The surface this binder covers has two parts: an exposed strand, whose backbone is open to hydrogen bonding, and neighbouring helices that mix hydrophobic and acidic side chains. It belongs to a thioredoxin-like fold domain-containing protein from Alicyclobacillaceae.

Here is the target: MLIGKKDQEAISSHFQALTGKVRMVLFEAAMDCPYCAQTKELVTEVAALSPHIDVEIYNYHTDEVAVRKYGITKIPAIVLLDDQDKDYGIRFYGIPSGYEFSTLIEDIMMVSTGKTSLTEKTVEVLKNLKQKVHLQVFVTPT

And here is our starting minibinder, 63 residues long: NNYENVESQSLLEVDDKWYLLTFYKDGSVSKTPASEDTEVKAPLTKPIDREKMVKRVLKAIGL

Backbone model:
């Protein structure tokens, strides 16, 4: 069990605000993926905290259609989708631990509720954005 | 590059062109040409304010 009881209680409380279903799609493999098993356990524990959260697991090497569909290039990888299969462009590569775990929880809530912490001015700028933008944020594991 | 003044670095793709963003501790941001394989030498070590990050990225692309 990777998530402590105190953290489970805190996360469960936040997850009471979930309204829409969130699908966590995990890409993994048994070989040459040192964090895949732990990430699988982690996403499974997160999904157990709400009926609004489902987990789908694909093998990076054999599920070629899904790998190509979501553009997966590294494992473990988590894709967040809503109940209408909408892809928001959110990807987590590597085990989402430490501060990245908090980000995962926040993103689950945003996908479910459709609400963001961004100001209205920032949202308006993003809505009028005419360029394709992809930001990769790198974090230390601790 | 002087990493003592650097807060973090991220990779940015705009219209299929890659850039290295360097976020400085004074709040400024630089954008230099890069590729998707460019090594990020200053990853985040602390949680980030999303509004602040988005605004700095938008400033870096001229918005």
């Amino acid at each position: 069990m990777l998530i402590g009881k105190k953290d489970q209680e805190a996360i469960s409380s936040h997850f009471q605000a979930l309204t829409g279903k969130v699908r966590m799609v995990l890409f993994e493999a048994a070989m040459d993926c040192p964090y895949c098993a732990q990430t699988k356990e982690l996403v499974t524990e997160v999904a157990a905290l709400s009926p609004h959260i489902d987990v789908e697991i694909y093998n990076y090497h054999t599920d070629e259609v899904a790998v190509r569909k979501y553009g997966i290039t590294k494992i473990p990888a988590i894709v967040l989708l809503d109940d209408q299969d909408k892809d928001y462009g959110i990807r987590f590569y590597g085990i989402p631990s430490g501060y990245e775990f908090s980000t995962l929880i926040e993103d689950i809530m945003m996908v479910s509720t459709g609400k963001t912490s961004l100001t209205e001015k920032t949202v308006e700028v993003l809505k009028n954005l005419k360029q394709k933008v992809h930001l990769q944020v790198f974090v230390t594991p601790t | 590059n002087n990493y003592e003044n650097v807060e973090s670095q991220s990779l940015l793709e705009v219209d299929d062109k890659w850039y290295l963003l360097t976020f400085y501790k004074d709040g400024s941001v630089s954008k230099t040409p890069a590729s998707e394989d460019t090594e990020v030498k200053a990853p985040l070590t602390k949680p980030i304010d999303r509004e602040k990050m988005v605004k700095r990225v938008l400033k870096a692309i001229g918005l």

Every structure and effect we discuss is computed, by comparing predicted complexes, and none is measured.

At the outset, the binder's first strand pairs with the target's strand, a loop runs past target Phe138 and Tyr99, and a helix lies against the target's helices. Each trial makes substitutions in the reference, our best design so far.

## Trial 1: Positions 15, 46 and 50

In the variant with D15N, K46Y and R50H, predicted binding is weaker than in the reference. Binder Arg50 originally forms salt bridges with target Glu106 and Asp107, which a mostly neutral histidine would struggle to keep. The variant cannot be placed reliably, so that explanation is an inference.

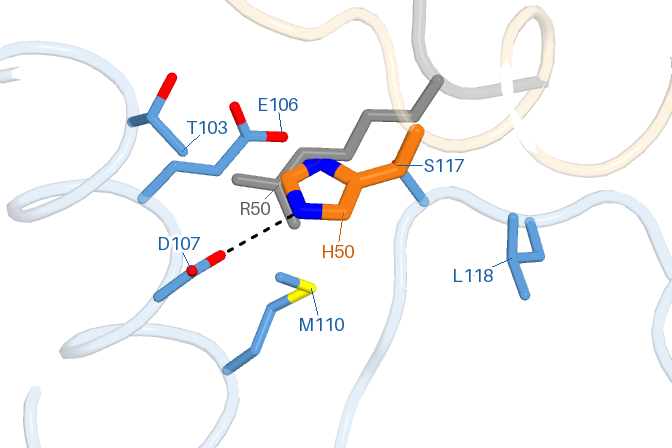
R50H, with the old side chain gray and the new one orange, near target Glu106, Asp107 and Met110 in blue. Only one of the repeated predictions is pictured each time, with dashes for its possible hydrogen bonds; the discussion ignores those that don't recur across predictions.

## Trial 2: Positions 45 and 50

If we build in T45N and R50H, the target is expected to find the binder a far looser partner. Binder Thr45 only grazes target Tyr99 and Thr140, so suspicion falls again on losing the arginine, though we have no dependable structure to inspect.

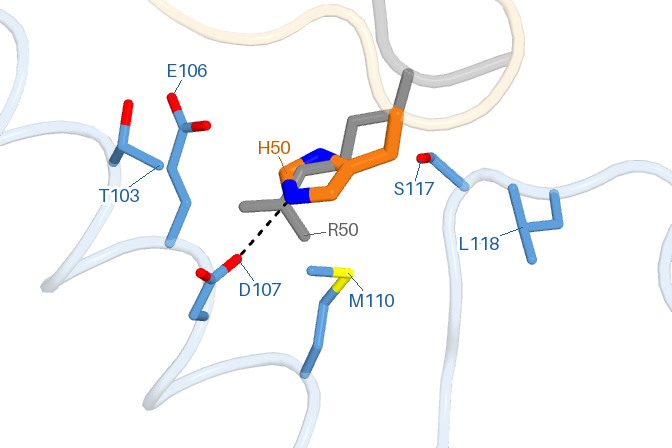
R50H beside target Thr103, Glu106 and Asp107.

## Trial 3: Histidine alone

R50H by itself raises a flag for a large predicted loss of affinity. No convincing arrangement emerges, and now a single substitution is responsible. In these surroundings, histidine apparently cannot replace the salt bridges.

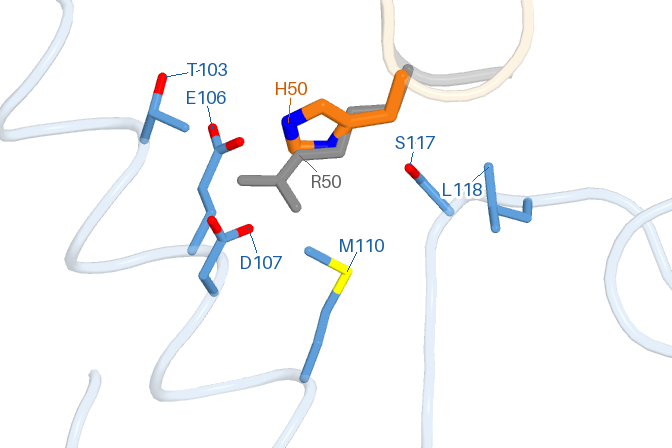
R50H facing target Glu106, Asp107 and Met110.

## Trial 4: Glutamine at 50

The R50Q substitution seems to hurt predicted binding badly. Glutamine can form hydrogen bonds but has neither arginine's charge nor its reach toward the target's acidic pair. That may be why the binder's placement is again uncertain.

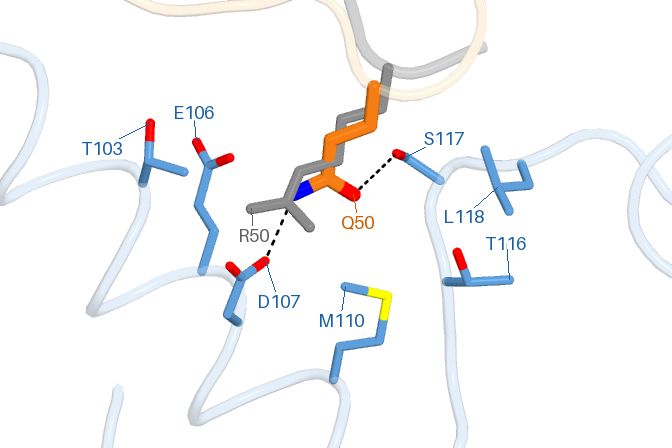
R50Q near target Glu106, Asp107 and Thr116.

## Trial 5: Positions 15, 51 and 57

With D15E, E51S and V57L, the modelled complex is likely far looser than the reference. Beforehand, binder Asp15 hydrogen-bonds to target Lys132, Glu51 to target Thr119 and Thr122, and Val57 rests on target Leu135. Serine may be too short to bridge the threonines, but without a trustworthy structure or separate variants, we cannot assign blame.

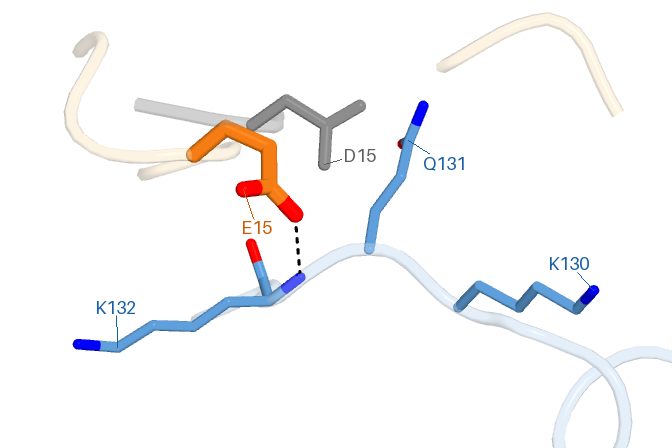
D15E alongside target Lys130, Gln131 and Lys132.

## Trial 6: Two amides

Given D15N and K55Q, the binder is predicted to hold on about as strongly. Binder Asn15 keeps aspartate's contacts with target Gln131 and Lys132, suggesting that the charge is dispensable. Binder Gln55 gains a hydrogen bond to target Thr122, while Leu12 loses contact with target Leu135. The starting design remains our reference.

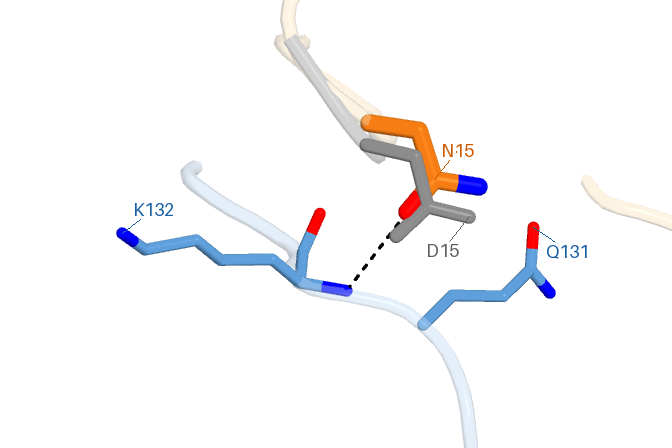
D15N next to target Gln131 and Lys132.

## Trial 7: Positions 11 and 50

In the L11F and R50M variant, computed binding is far weaker. Binder Leu11 normally pairs its backbone with target Gln136 and leans on target Phe138. The new contacts are unresolved: phenylalanine might crowd that spot, and methionine cannot form Arg50's salt bridges.

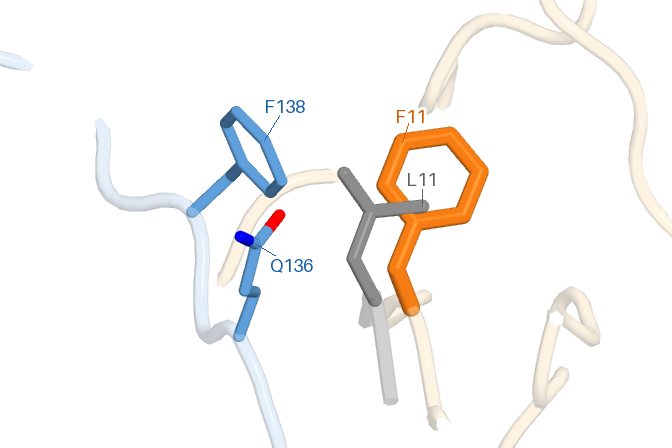
L11F by target Gln136 and Phe138.

## Trial 8: Positions 45, 46 and 50

Put T45N, K46Y and R50H together, and the target is predicted to find the binder a tighter partner. Binder His50 now hydrogen-bonds to target Glu106 and Asp107 and nestles against Glu106 and Met110. Binder Asn45 and Tyr46, like their predecessors, hardly reach the target.

Notice that only K46Y separates this from trial 2, yet tyrosine and histidine also appear together in trial 1. Histidine therefore seems to depend on the combination of loop residues, perhaps through the loop's shape. All three substitutions enter the reference.

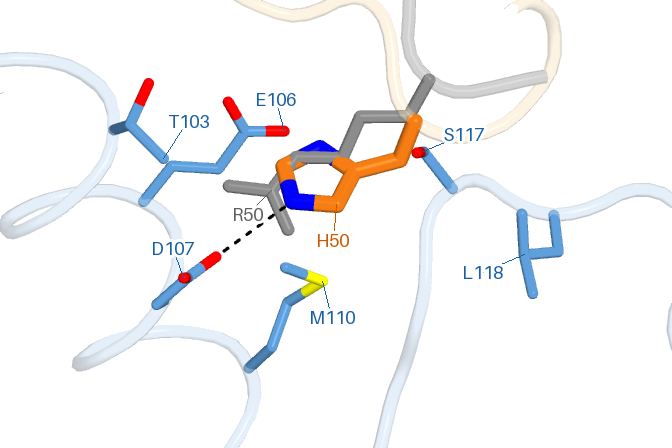
R50H among target Glu106, Asp107 and Met110.

## Trial 9: A loop proline

The flag on P43I is a predicted loss of affinity. Binder Pro43 lies against target Phe138, Val139 and Thr140; isoleucine gives up Val139, and binder His50 stops packing against target Glu106. Proline's rigid ring may help position this loop, and we keep it.

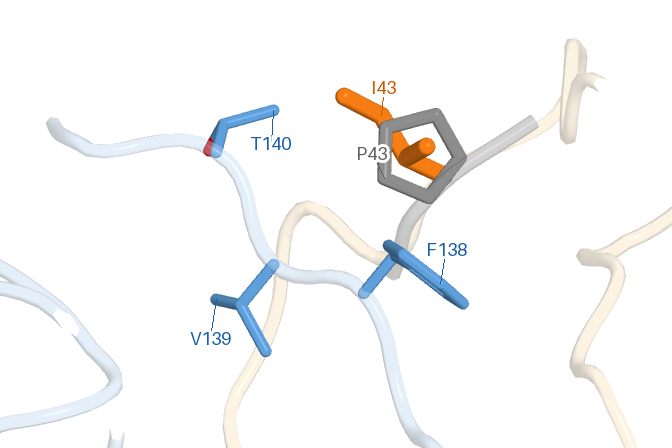
P43I beside target Phe138, Val139 and Thr140.

## Trial 10: Positions 23 and 61

Together, F23I and I61L seem to help predicted binding. Binder position 23 has no lasting target contact before or after, and position 61 merely brushes target Leu129, Gln131 and Val133 either way. The contacts do not explain the gain, but both substitutions go forward.

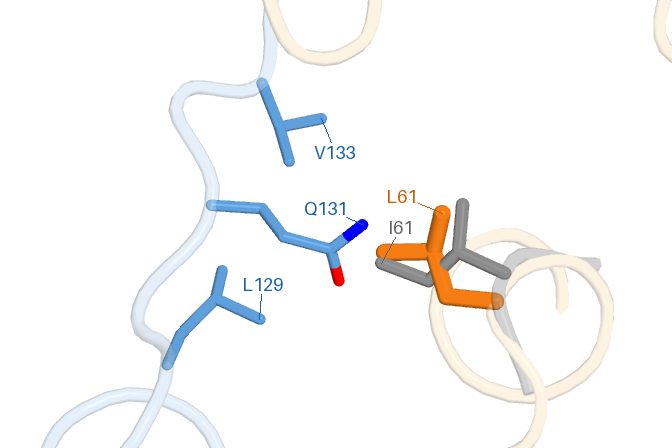
I61L near target Leu129, Gln131 and Val133.

## Trial 11: An isomer at 48

With I48L, the modelled complex is likely much tighter than the reference. Both side chains sit against target Thr103 and Val137, so the contacts offer no clear reason. Leucine branches farther from the backbone, which might let the loop settle more comfortably. It joins the reference.

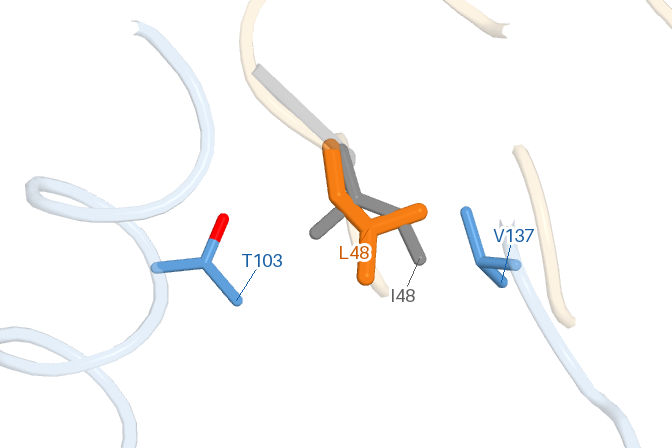
I48L with target Thr103 and Val137.

## Trial 12: Positions 47 and 50

If we introduce P47I and H50Y, the design is expected to bind more strongly. Binder Ile47 retains proline's contact with target Tyr99 and adds Ser102. Binder Tyr50 spreads across target Thr103, Glu106, Asp107 and Met110, keeping the hydrogen bond to Asp107 but not to Glu106.

Broader packing plausibly outweighs that loss and the fading contacts of binder Leu48. We carry both substitutions forward, without knowing which contributes more.

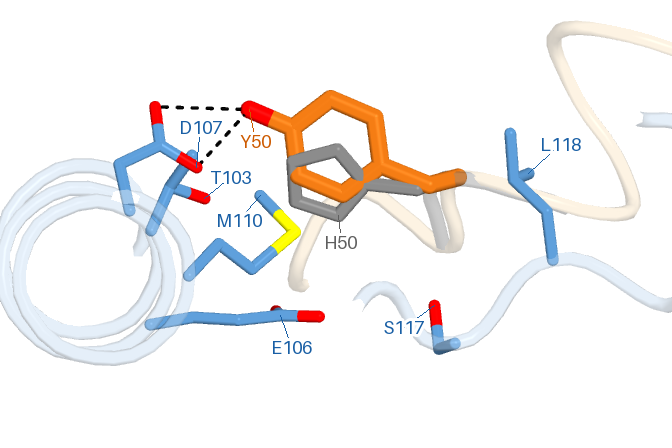
H50Y against target Thr103, Glu106, Asp107 and Met110.

## Trial 13: Positions 40 and 45

In the V40G and N45W variant, the predicted hold on the target is far weaker. Glycine gives up most of valine's contact with target Phe138, and the backbone hydrogen bond from binder position 45 to target Tyr99 disappears. Elsewhere, binder Gln9, Ala42 and Met53 gain contacts while Asp15 and Trp18 lose some, suggesting an unfavorable shift across the interface.

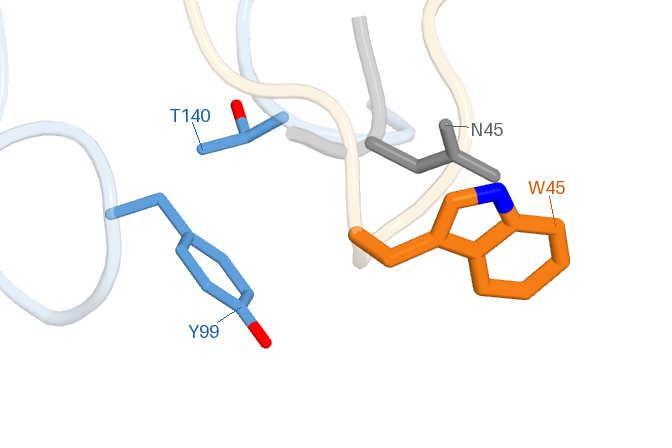
N45W near target Tyr99 and Thr140.

## Trial 14: Positions 48 and 58

Engineer in L48F and L58P, and we expect a far looser partner for the target. In the reference, binder Leu48 makes only glancing contact, while Leu58 rests on target Val125 and Leu126. Proline could disrupt the binder's helix and phenylalanine could crowd its loop, but the variant's placement is too uncertain to tell.

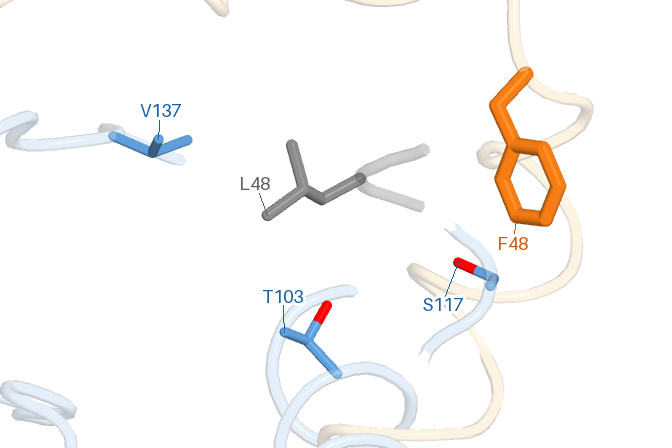
L48F, with the variant laid onto the reference's pose, near target Thr103, Ser117 and Val137.

## Trial 15: Two aromatic positions

W18S with Y46W is flagged for a predicted drop in affinity. Serine loses binder Trp18's packing against target His134 and Gln136, and binder Glu13 also lets go of His134. Position 46 stays peripheral, so the missing ring at 18 is the likelier cause.

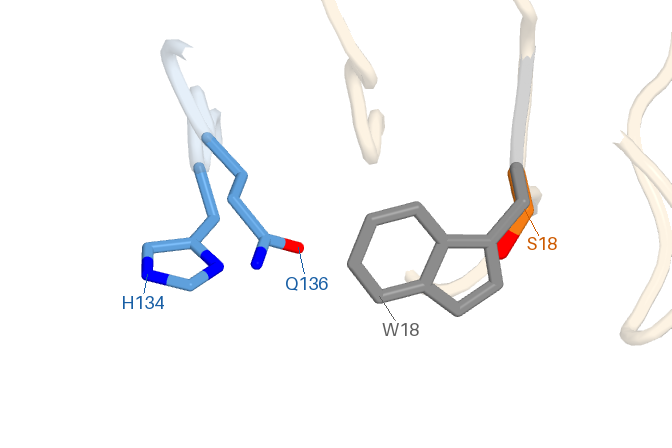
W18S opposite target His134 and Gln136.

## Trial 16: Positions 46, 51 and 61

The combination of Y46M, E51N and L61W seems to hurt computed binding greatly, leaving no reliable arrangement. Binder Tyr46 and Leu61 only skim the target, whereas Glu51 hydrogen-bonds to target Thr119 and Thr122. As in trial 5, shortening it is a plausible but unproven cause.

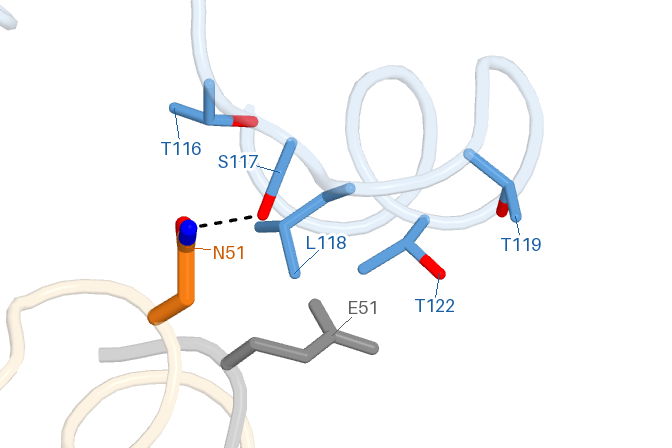
E51N beside target Leu118, Thr119 and Thr122.

## Trial 17: Positions 12 and 50

With L12I and Y50R, the predicted complex is likely looser than the reference. Binder Arg50 recovers its salt bridges and hydrogen-bonds to the backbone of target Thr103, but tyrosine's broad packing is gone. Meanwhile, binder position 12 shifts from target Leu135 to Val133, and Glu13 loses packing against target His134. Either substitution could be responsible, and neither is kept.

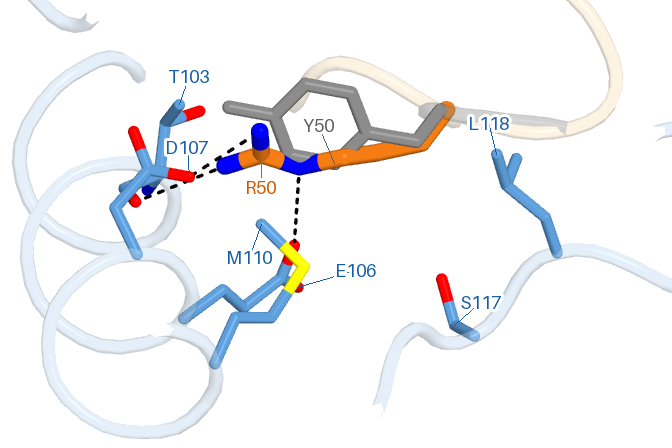
Y50R facing target Thr103, Glu106, Asp107 and Met110.

## What this target wants

Our best design comes from trial 12. It carries F23I, T45N, K46Y, P47I, I48L, R50Y and I61L, and is predicted to bind far better than the start, with a confidently modelled interface.

Here is its sequence: NNYENVESQSLLEVDDKWYLLTIYKDGSVSKTPASEDTEVKAPLNYILDYEKMVKRVLKALGL

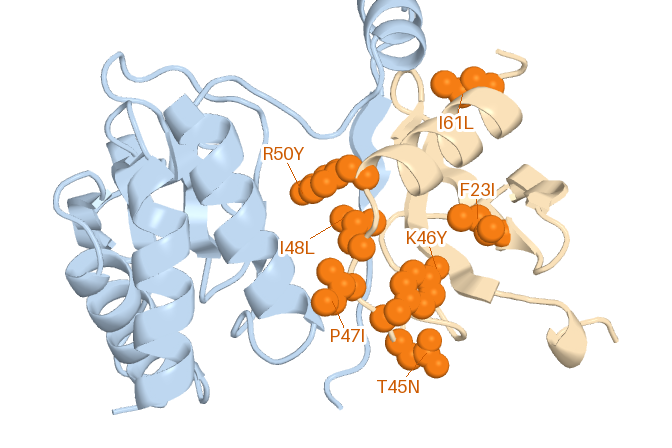
The whole final complex, with the target pale blue, the binder pale orange and side chains that differ from the start as orange spheres.

The predictions favor backbone pairing along the target's strand and its flanking loops, through binder Leu11, Glu13, Asp15 and Leu44. Around that pairing, they favor a large ring at binder position 18 against target His134, and Val40 and Pro43 against target Phe138.

On the helical side, the favored binder offers Glu51 to the target's threonines, and hydrophobic Met53, Val54, Val57 and Leu58 to the patch around target Leu126 and Leu135. Binder position 50 appears to need a hydrogen-bond donor for the target's acidic pair: arginine with the original loop, or histidine or tyrosine, which also reach target Met110, with the altered one. That loop fares best with Asn45, Tyr46, Ile47 and Leu48, the last giving a large predicted gain on its own.

The predictions argue against replacing Arg50 while leaving the loop unchanged. More tentatively, because these substitutions come in groups, they discourage shortening Glu51, stripping the side chains at binder positions 18 and 40, and putting proline in the helix.